# A minibinder interface on Multiprotein-bridging factor 1

The target was Multiprotein-bridging factor 1 from Hypocreomycetidae.

Target sequence: MPEQQRLASIGANVDTRLPLHCSLLFQAKTSKNLTFAQIAEHLGRSEVACAALFYGQAQASNGDVDKLSELLGVNRDDLAEQMTAFPNRVIQNYGYAYKAVMNEKFGDGIMSGVCFKTDVDKEVDENGAAWAVITMKGKW

Starting binder sequence: GERIVDELPGRSTKENVEFFRKFVRDLLKKNPDLDITVTVEAEEDEEGLYNVTLTVEVEDPSPPAMAVALLIIIVFVLMTRPQ

Structure prediction before any mutation:
Amino acid sequence: MPEQQRLASIGANVDTRLPLHCSLLFQAKTSKNLTFAQIAEHLGRSEVACAALFYGQAQASNGDVDKLSELLGVNRDDLAEQMTAFPNRVIQNYGYAYKAVMNEKFGDGIMSGVCFKTDVDKEVDENGAAWAVITMKGKW
Amino acid sequence: GERIVDELPGRSTKENVEFFRKFVRDLLKKNPDLDITVTVEAEEDEEGLYNVTLTVEVEDPSPPAMAVALLIIIVFVLMTRPQ
């Protein structure tokens, strides 16, 4: 059985205008004692991509919704319409998705500026579409 | 221009605020063609920590400008606590 680990929650300082389905996801996550690492493994996504779904900052596939509904015991109909729609982006909440994963992985803290580096690169795919590649390495 | 973030609050150490200001300056210097305005206001409290606000405005929201703005905002959130 999975043991209790550090679990991210919405938190008092997150924009309270998150869609209702985000609250359902977080409540179920807490009830099932699941970390973003465990959920991400189940979805086949990265931890931050998974957390971004929980913050309404990423678009889910129908497959993502099916897996979340089954894993979390949340009615699919309560998730599907909002999760598969284009997100109403609140860009700082994407930052909170990163922080939530960091807190679960390393504990409550902040990133140190002394031991931090980052880069932004461009990749162009076969179709000519440009991709931004952001690399960050920092001490927590 | 468009304000991507307007007075986003945070709280952090002096070291992190000094780093963040340098980080933003250096990043924008490396990207001189991107018209991004970043304001970092910081006030020291009685405990020696800083109450910080971040405003990011983008004149021309091209994909490169938005990627840089996103990076700035993510780093800010990671280096601060809620006020």

All structures and binding effects described here were inferred by computation, and none was observed experimentally.

## The binder's helices against the target's strands and helix

Round 1 introduced F23→M in the binder's first helix, where phenylalanine had rested on T118 in a target strand. The mutation was predicted to be tolerated, without benefit. Methionine made no lasting contact with the target, suggesting that this position contributed little in the starting design, which remained the working design.

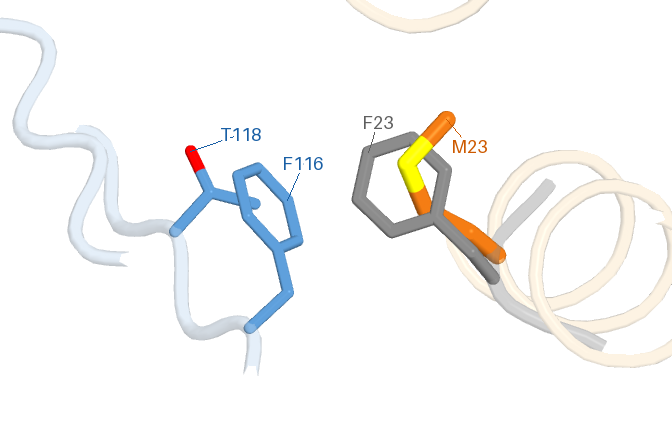
F23→M near target F116 and T118, with the old side chain gray, the new one orange and target residues blue. In every panel, a dashed line is a polar contact in that particular model; the text follows the consensus of the predictions, so the two can differ.

Round 2 tested I74→V in the binder's second helix, where isoleucine lay against target Y98 and M136. The score was essentially unchanged, and the mutation was not kept. Valine preserved those contacts and also met target G95, so a slightly smaller branched side chain apparently sufficed.

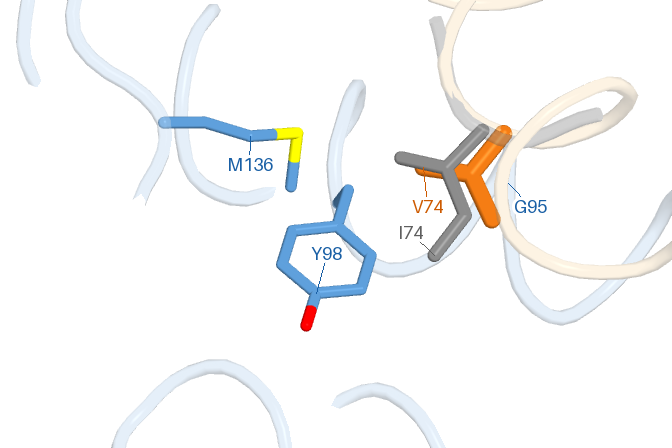
I74→V with target G95, Y98 and M136.

Round 3 combined L70→F and L78→I in the same helix. L70 had touched target I91, while L78 sat among target Y98, K99, M111 and W140 and was hydrogen-bonded to M111, backbone to backbone. The pair was predicted to be tolerated but was not adopted. F70 added target Y94, as did binder I74. I78 kept M111 and the backbone bond, exchanging its other partners for target M102. Both positions remained hydrophobic, which may explain the even result.

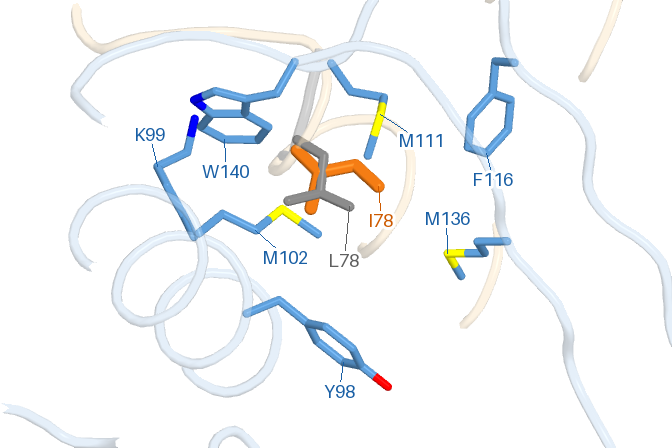
L78→I with target Y98, K99, M102, M111 and W140.

Round 4 paired V77→L with M79→L near the end of the second helix. V77 had lain over target G95 and Y96, its backbone hydrogen-bonded to target K99, and M79 had contacted target M111, G113 and F116. The variant was inferior by the score and was discarded. No reliable binding arrangement emerged. Side-chain shape may have mattered here, but the mutations could not be judged separately.

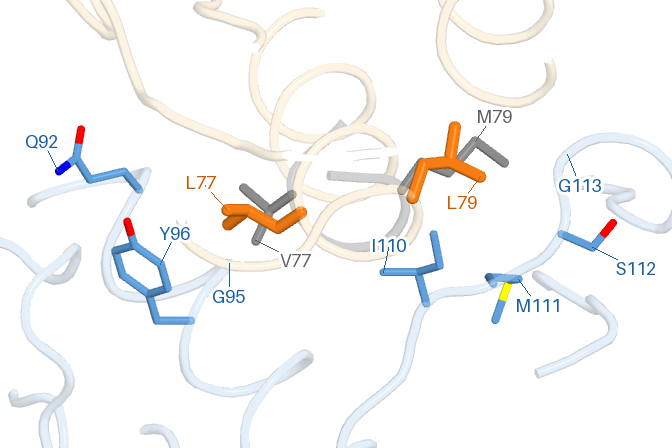
V77→L and M79→L with target G95, Y96, M111 and G113.

In round 5, A67→L enlarged a second-helix residue that only grazed target A132 and I134. The modelled interaction held steady, so alanine stayed. Leucine settled against target I134, and binder F23 gained target F116, but this extra packing brought no evident advantage.

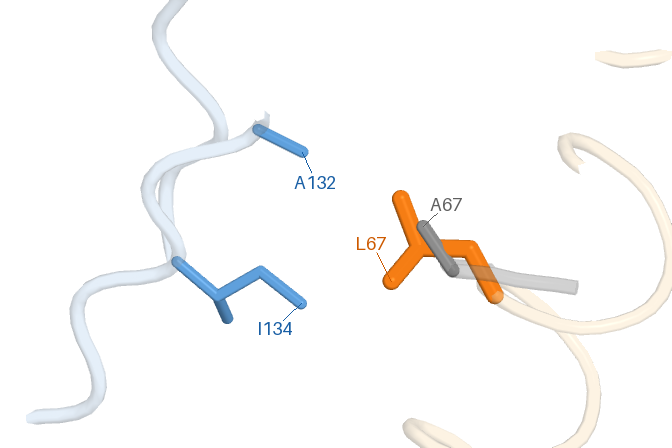
A67→L with target A132 and I134.

Round 6 made L78→E, replacing the binder leucine nestled among target Y98, K99, M111 and W140. This was predicted to be damaging and was rejected. The complex could not be modelled with confidence. Despite the neighbouring lysine, a carboxylate probably paid too much for shedding water in such nonpolar surroundings.

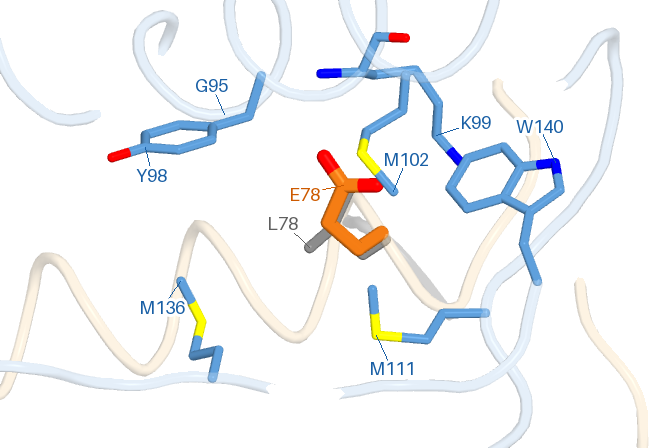
L78→E with target Y98, K99, M111 and W140.

Round 7 examined L70→W, at the second-helix leucine that leaned on target I91. The variant was level with the working design by the score and did not replace it. Tryptophan likewise touched only I91. Together with the earlier phenylalanine, this suggested room for bulk but little reward for it.

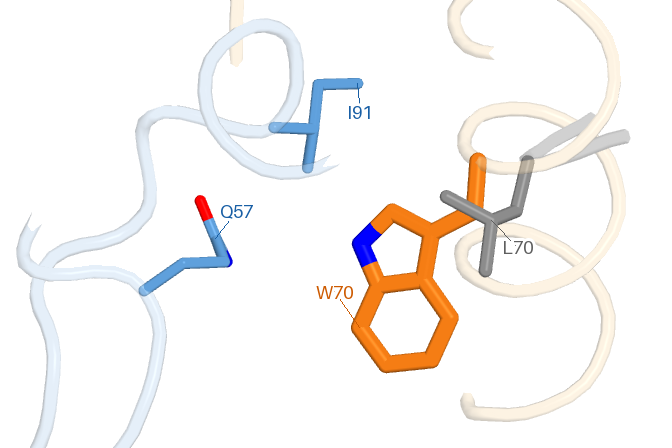
L70→W with target Q57 and I91.

Round 8 tested L78→R, again at the binder leucine enclosed by target Y98, K99, M111 and W140. The modelled interaction became weaker, and leucine was retained. As with glutamate, no dependable placement was found. Since either charge was unfavorable while isoleucine had been accepted, the site appeared to require a nonpolar side chain.

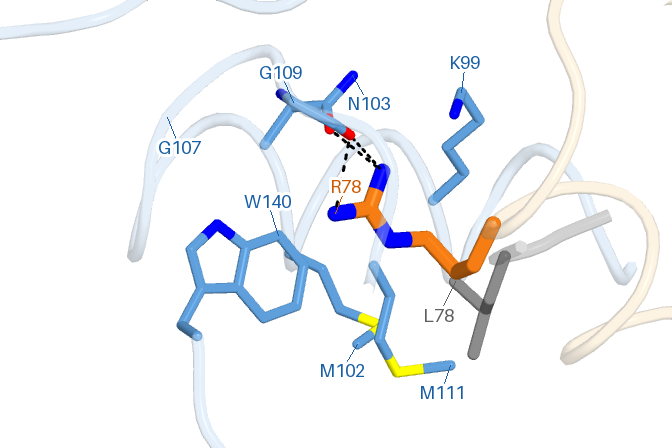
L78→R with target K99, M102, M111 and W140.

## The binder's first strand at the start of the target helix

Round 9 introduced D6→E in the binder's first strand, where aspartate had no persistent contact with the target. The variant was far superior by the score and became the working design. Glutamate lay against target V90 and I91 and formed hydrogen bonds with the backbone of I91 and Q92 and the side chain of Q92. The backbone of binder E7 also bonded to target Q92, and binder M66 met target I91. The extra methylene probably let the carboxylate reach the first turn of the target helix, where free backbone amides and the helix dipole favor a negative charge.

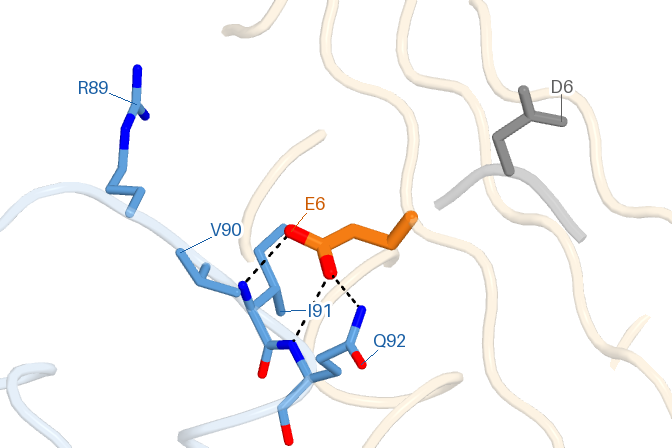
D6→E with target R89, V90, I91 and Q92.

## Packing over the target's strands

In round 10, L71→A shortened a second-helix side chain that had been resting on target M136. The mutation was predicted to be advantageous and was carried forward. Alanine contacted target I134, while binder F19, L27 and L78 gained target T118, V120 and M136, respectively. Binder E7 lost its bond to target Q92, and binder M79 left target M111 and G113. Leucine may have acted as a spacer, whose removal let both helices settle onto the target's strands.

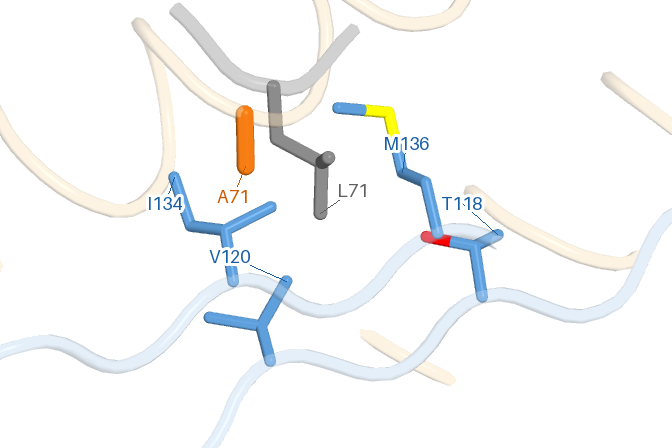
L71→A with target T118, V120, I134 and M136.

Round 11 combined F19→M in the first helix with A67→L in the second. F19 had covered target G113, F116 and T118, whereas A67 merely brushed target A132 and I134. The modelled interaction became much weaker, and the pair was dropped. M19 touched only target G113 and V114, and L67 found no stable partner. Binder L27, A71 and L78 lost target V120, I134 and M136, respectively, although binder V75 gained M136 and E7 regained its bond to target Q92. Loss of the aromatic ring was a plausible cause, but A67→L had been tolerated only before position 71 was shortened and may also have interfered.

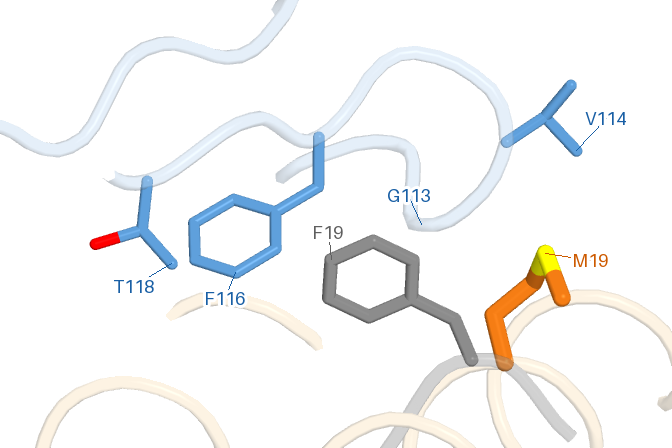
F19→M with target G113, V114, F116 and T118.

Round 12 made A69→I and V75→I in the second helix, where A69 scarcely reached target I91 and V75 contacted target F116. The combination was inferior by the score and was not retained. I69 remained marginal, I75 added target T118, and binder F23 gained target V120. However, binder E6 lost its packing against target V90 and I91 and its bond to the I91 backbone. Added bulk at either position may have shifted the binder enough to loosen the glutamate.

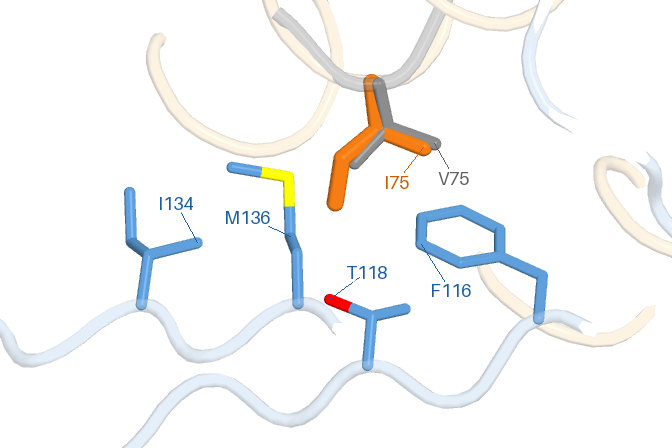
V75→I with target F116, T118, I134 and M136.

Round 13 repeated F23→M on the working design that now carried E6 and A71, with phenylalanine still lying on target T118. This time it was predicted to be damaging, and F23 stayed. Methionine kept T118, but binder F19 lost it, and target M136 passed from binder L78 to V75. The ring at 23 apparently supported the rearranged packing, showing how a mutation's effect can depend on its background.

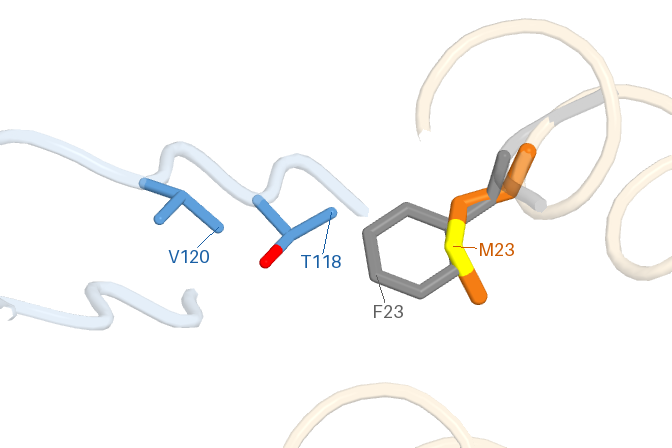
F23→M with target T118 and V120.

## The second helix and its neighbours along the target's helix and loop

Round 14 reversed a charge with R81→E, in the binder's terminal loop, where arginine lay against target G109 and I110. The mutation was predicted to be tolerated, and the working design was left unchanged. Glutamate only skimmed target K99 and I110, suggesting that neither charge nor packing mattered much at this edge.

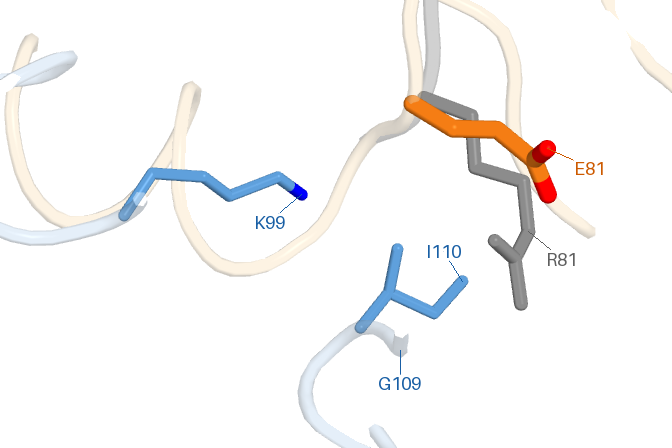
R81→E with target K99, G109 and I110.

Round 15 tested V77→L alone. This binder valine had sat against target G95, Y96 and K99, with its backbone bonded to K99. The modelled interaction weakened, so valine was kept. Leucine preserved the hydrogen bond and the contacts with G95 and Y96 but no longer packed against K99. The shallow surface over the glycine probably suited a compact side chain, which could also account for round 4.

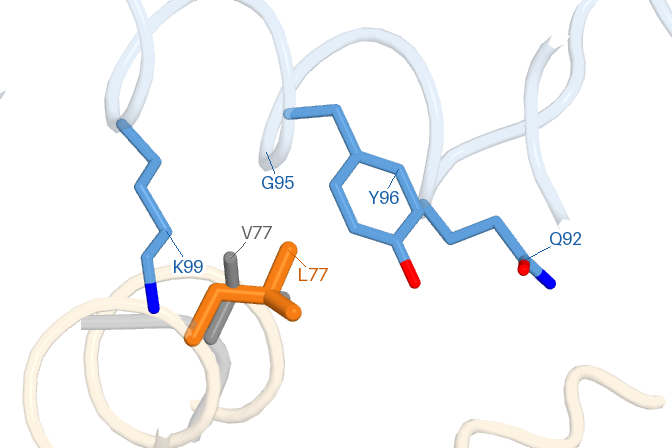
V77→L with target Q92, G95, Y96 and K99.

Round 16 brought together L8→I in the first strand and I73→T in the second helix. L8 had touched target Q92, and I73 had touched target I91 and Q92. The variant was superior by the score and became the working design. Both new residues kept the same partners and binder M66 lost target I91, so the contacts did not explain the gain. Isoleucine generally suits strands, and threonine may have suited the polar glutamine, but neither mutation was tested alone.

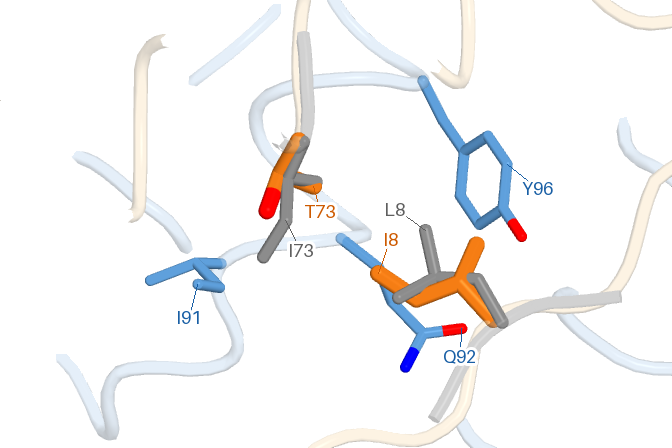
I73→T and L8→I with target I91, Q92 and Y96.

In round 17, M79→R replaced the second-helix methionine resting on target F116. The mutation was predicted to be severely damaging and was rejected. Arginine left F116, lay against target M111 and hydrogen-bonded to the backbone of M111 and S112. Binder V75 and L78 gained target M136 and M111, respectively, but binder F19 lost target T118, and binder N16 lost its bonds to the target backbone at M111 and G113. Arginine seemed to compete with N16 for this loop while giving up a useful hydrophobic contact.

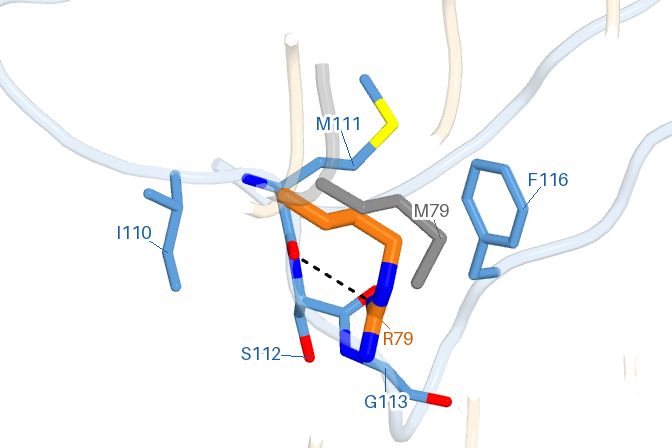
M79→R with target M111, S112, G113 and F116.

Round 18 combined T73→I and V77→F in the second helix. T73 had contacted target I91 and Q92, and V77 had contacted target G95, Y96 and K99. The variant was far inferior by the score and was set aside. I73 kept the same partners, while F77 retained the backbone bond to K99 but traded packing on it for target Q92. Binder E6 now packed on Q92 but lost its bond to that residue's backbone. Binder M66 moved from target R89 to I91, and binder L78 from target K99 to M111. Crowding at 77 would agree with the leucine result, although restoring I73 may have contributed.

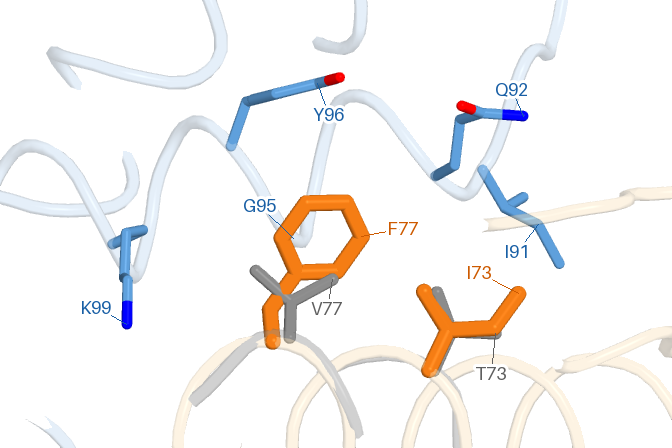
V77→F and T73→I with target I91, Q92, G95, Y96 and K99.

## The resulting interface

The best design overall came from round 16 and carried D6→E, L8→I, L71→A and I73→T. It was far superior to the starting design by the score, and its interface was predicted with confidence.

Final binder sequence: GERIVEEIPGRSTKENVEFFRKFVRDLLKKNPDLDITVTVEAEEDEEGLYNVTLTVEVEDPSPPAMAVALAITIVFVLMTRPQ

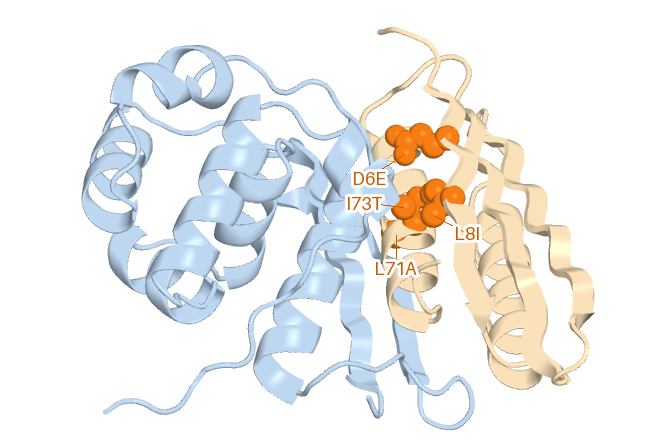
The final complex, with the target pale blue, the binder pale orange and side chains that differ from the start shown as orange spheres.

At the start of the target helix, the predictions favored glutamate at binder position 6, long enough to hydrogen-bond with target I91 and Q92. Nearby, they favored I8 and T73 as a pair. Further along, they preferred a compact valine at 77 over target G95 and Y96, and a nonpolar residue at 78 among target Y98, K99, M136 and W140. Binder I74, for which valine also served, covered target Y98 and M136.

Over the target's strands, from F116 to V120 and at I134, the predictions favored a small alanine at binder position 71, accompanied by phenylalanine at 23 and probably at 19. Methionine at 79 covered target F116 and left binder N16 free to bond with the target backbone at M111 and G113. Binder positions 70 and 81 appeared permissive.

The predictions disfavored either charge at binder position 78, arginine at 79, larger side chains at 77, and joint enlargement of 69 and 75. Overall, this target appeared to want a well-placed glutamate and closely fitted hydrophobic packing, with no predicted reward for bulk alone.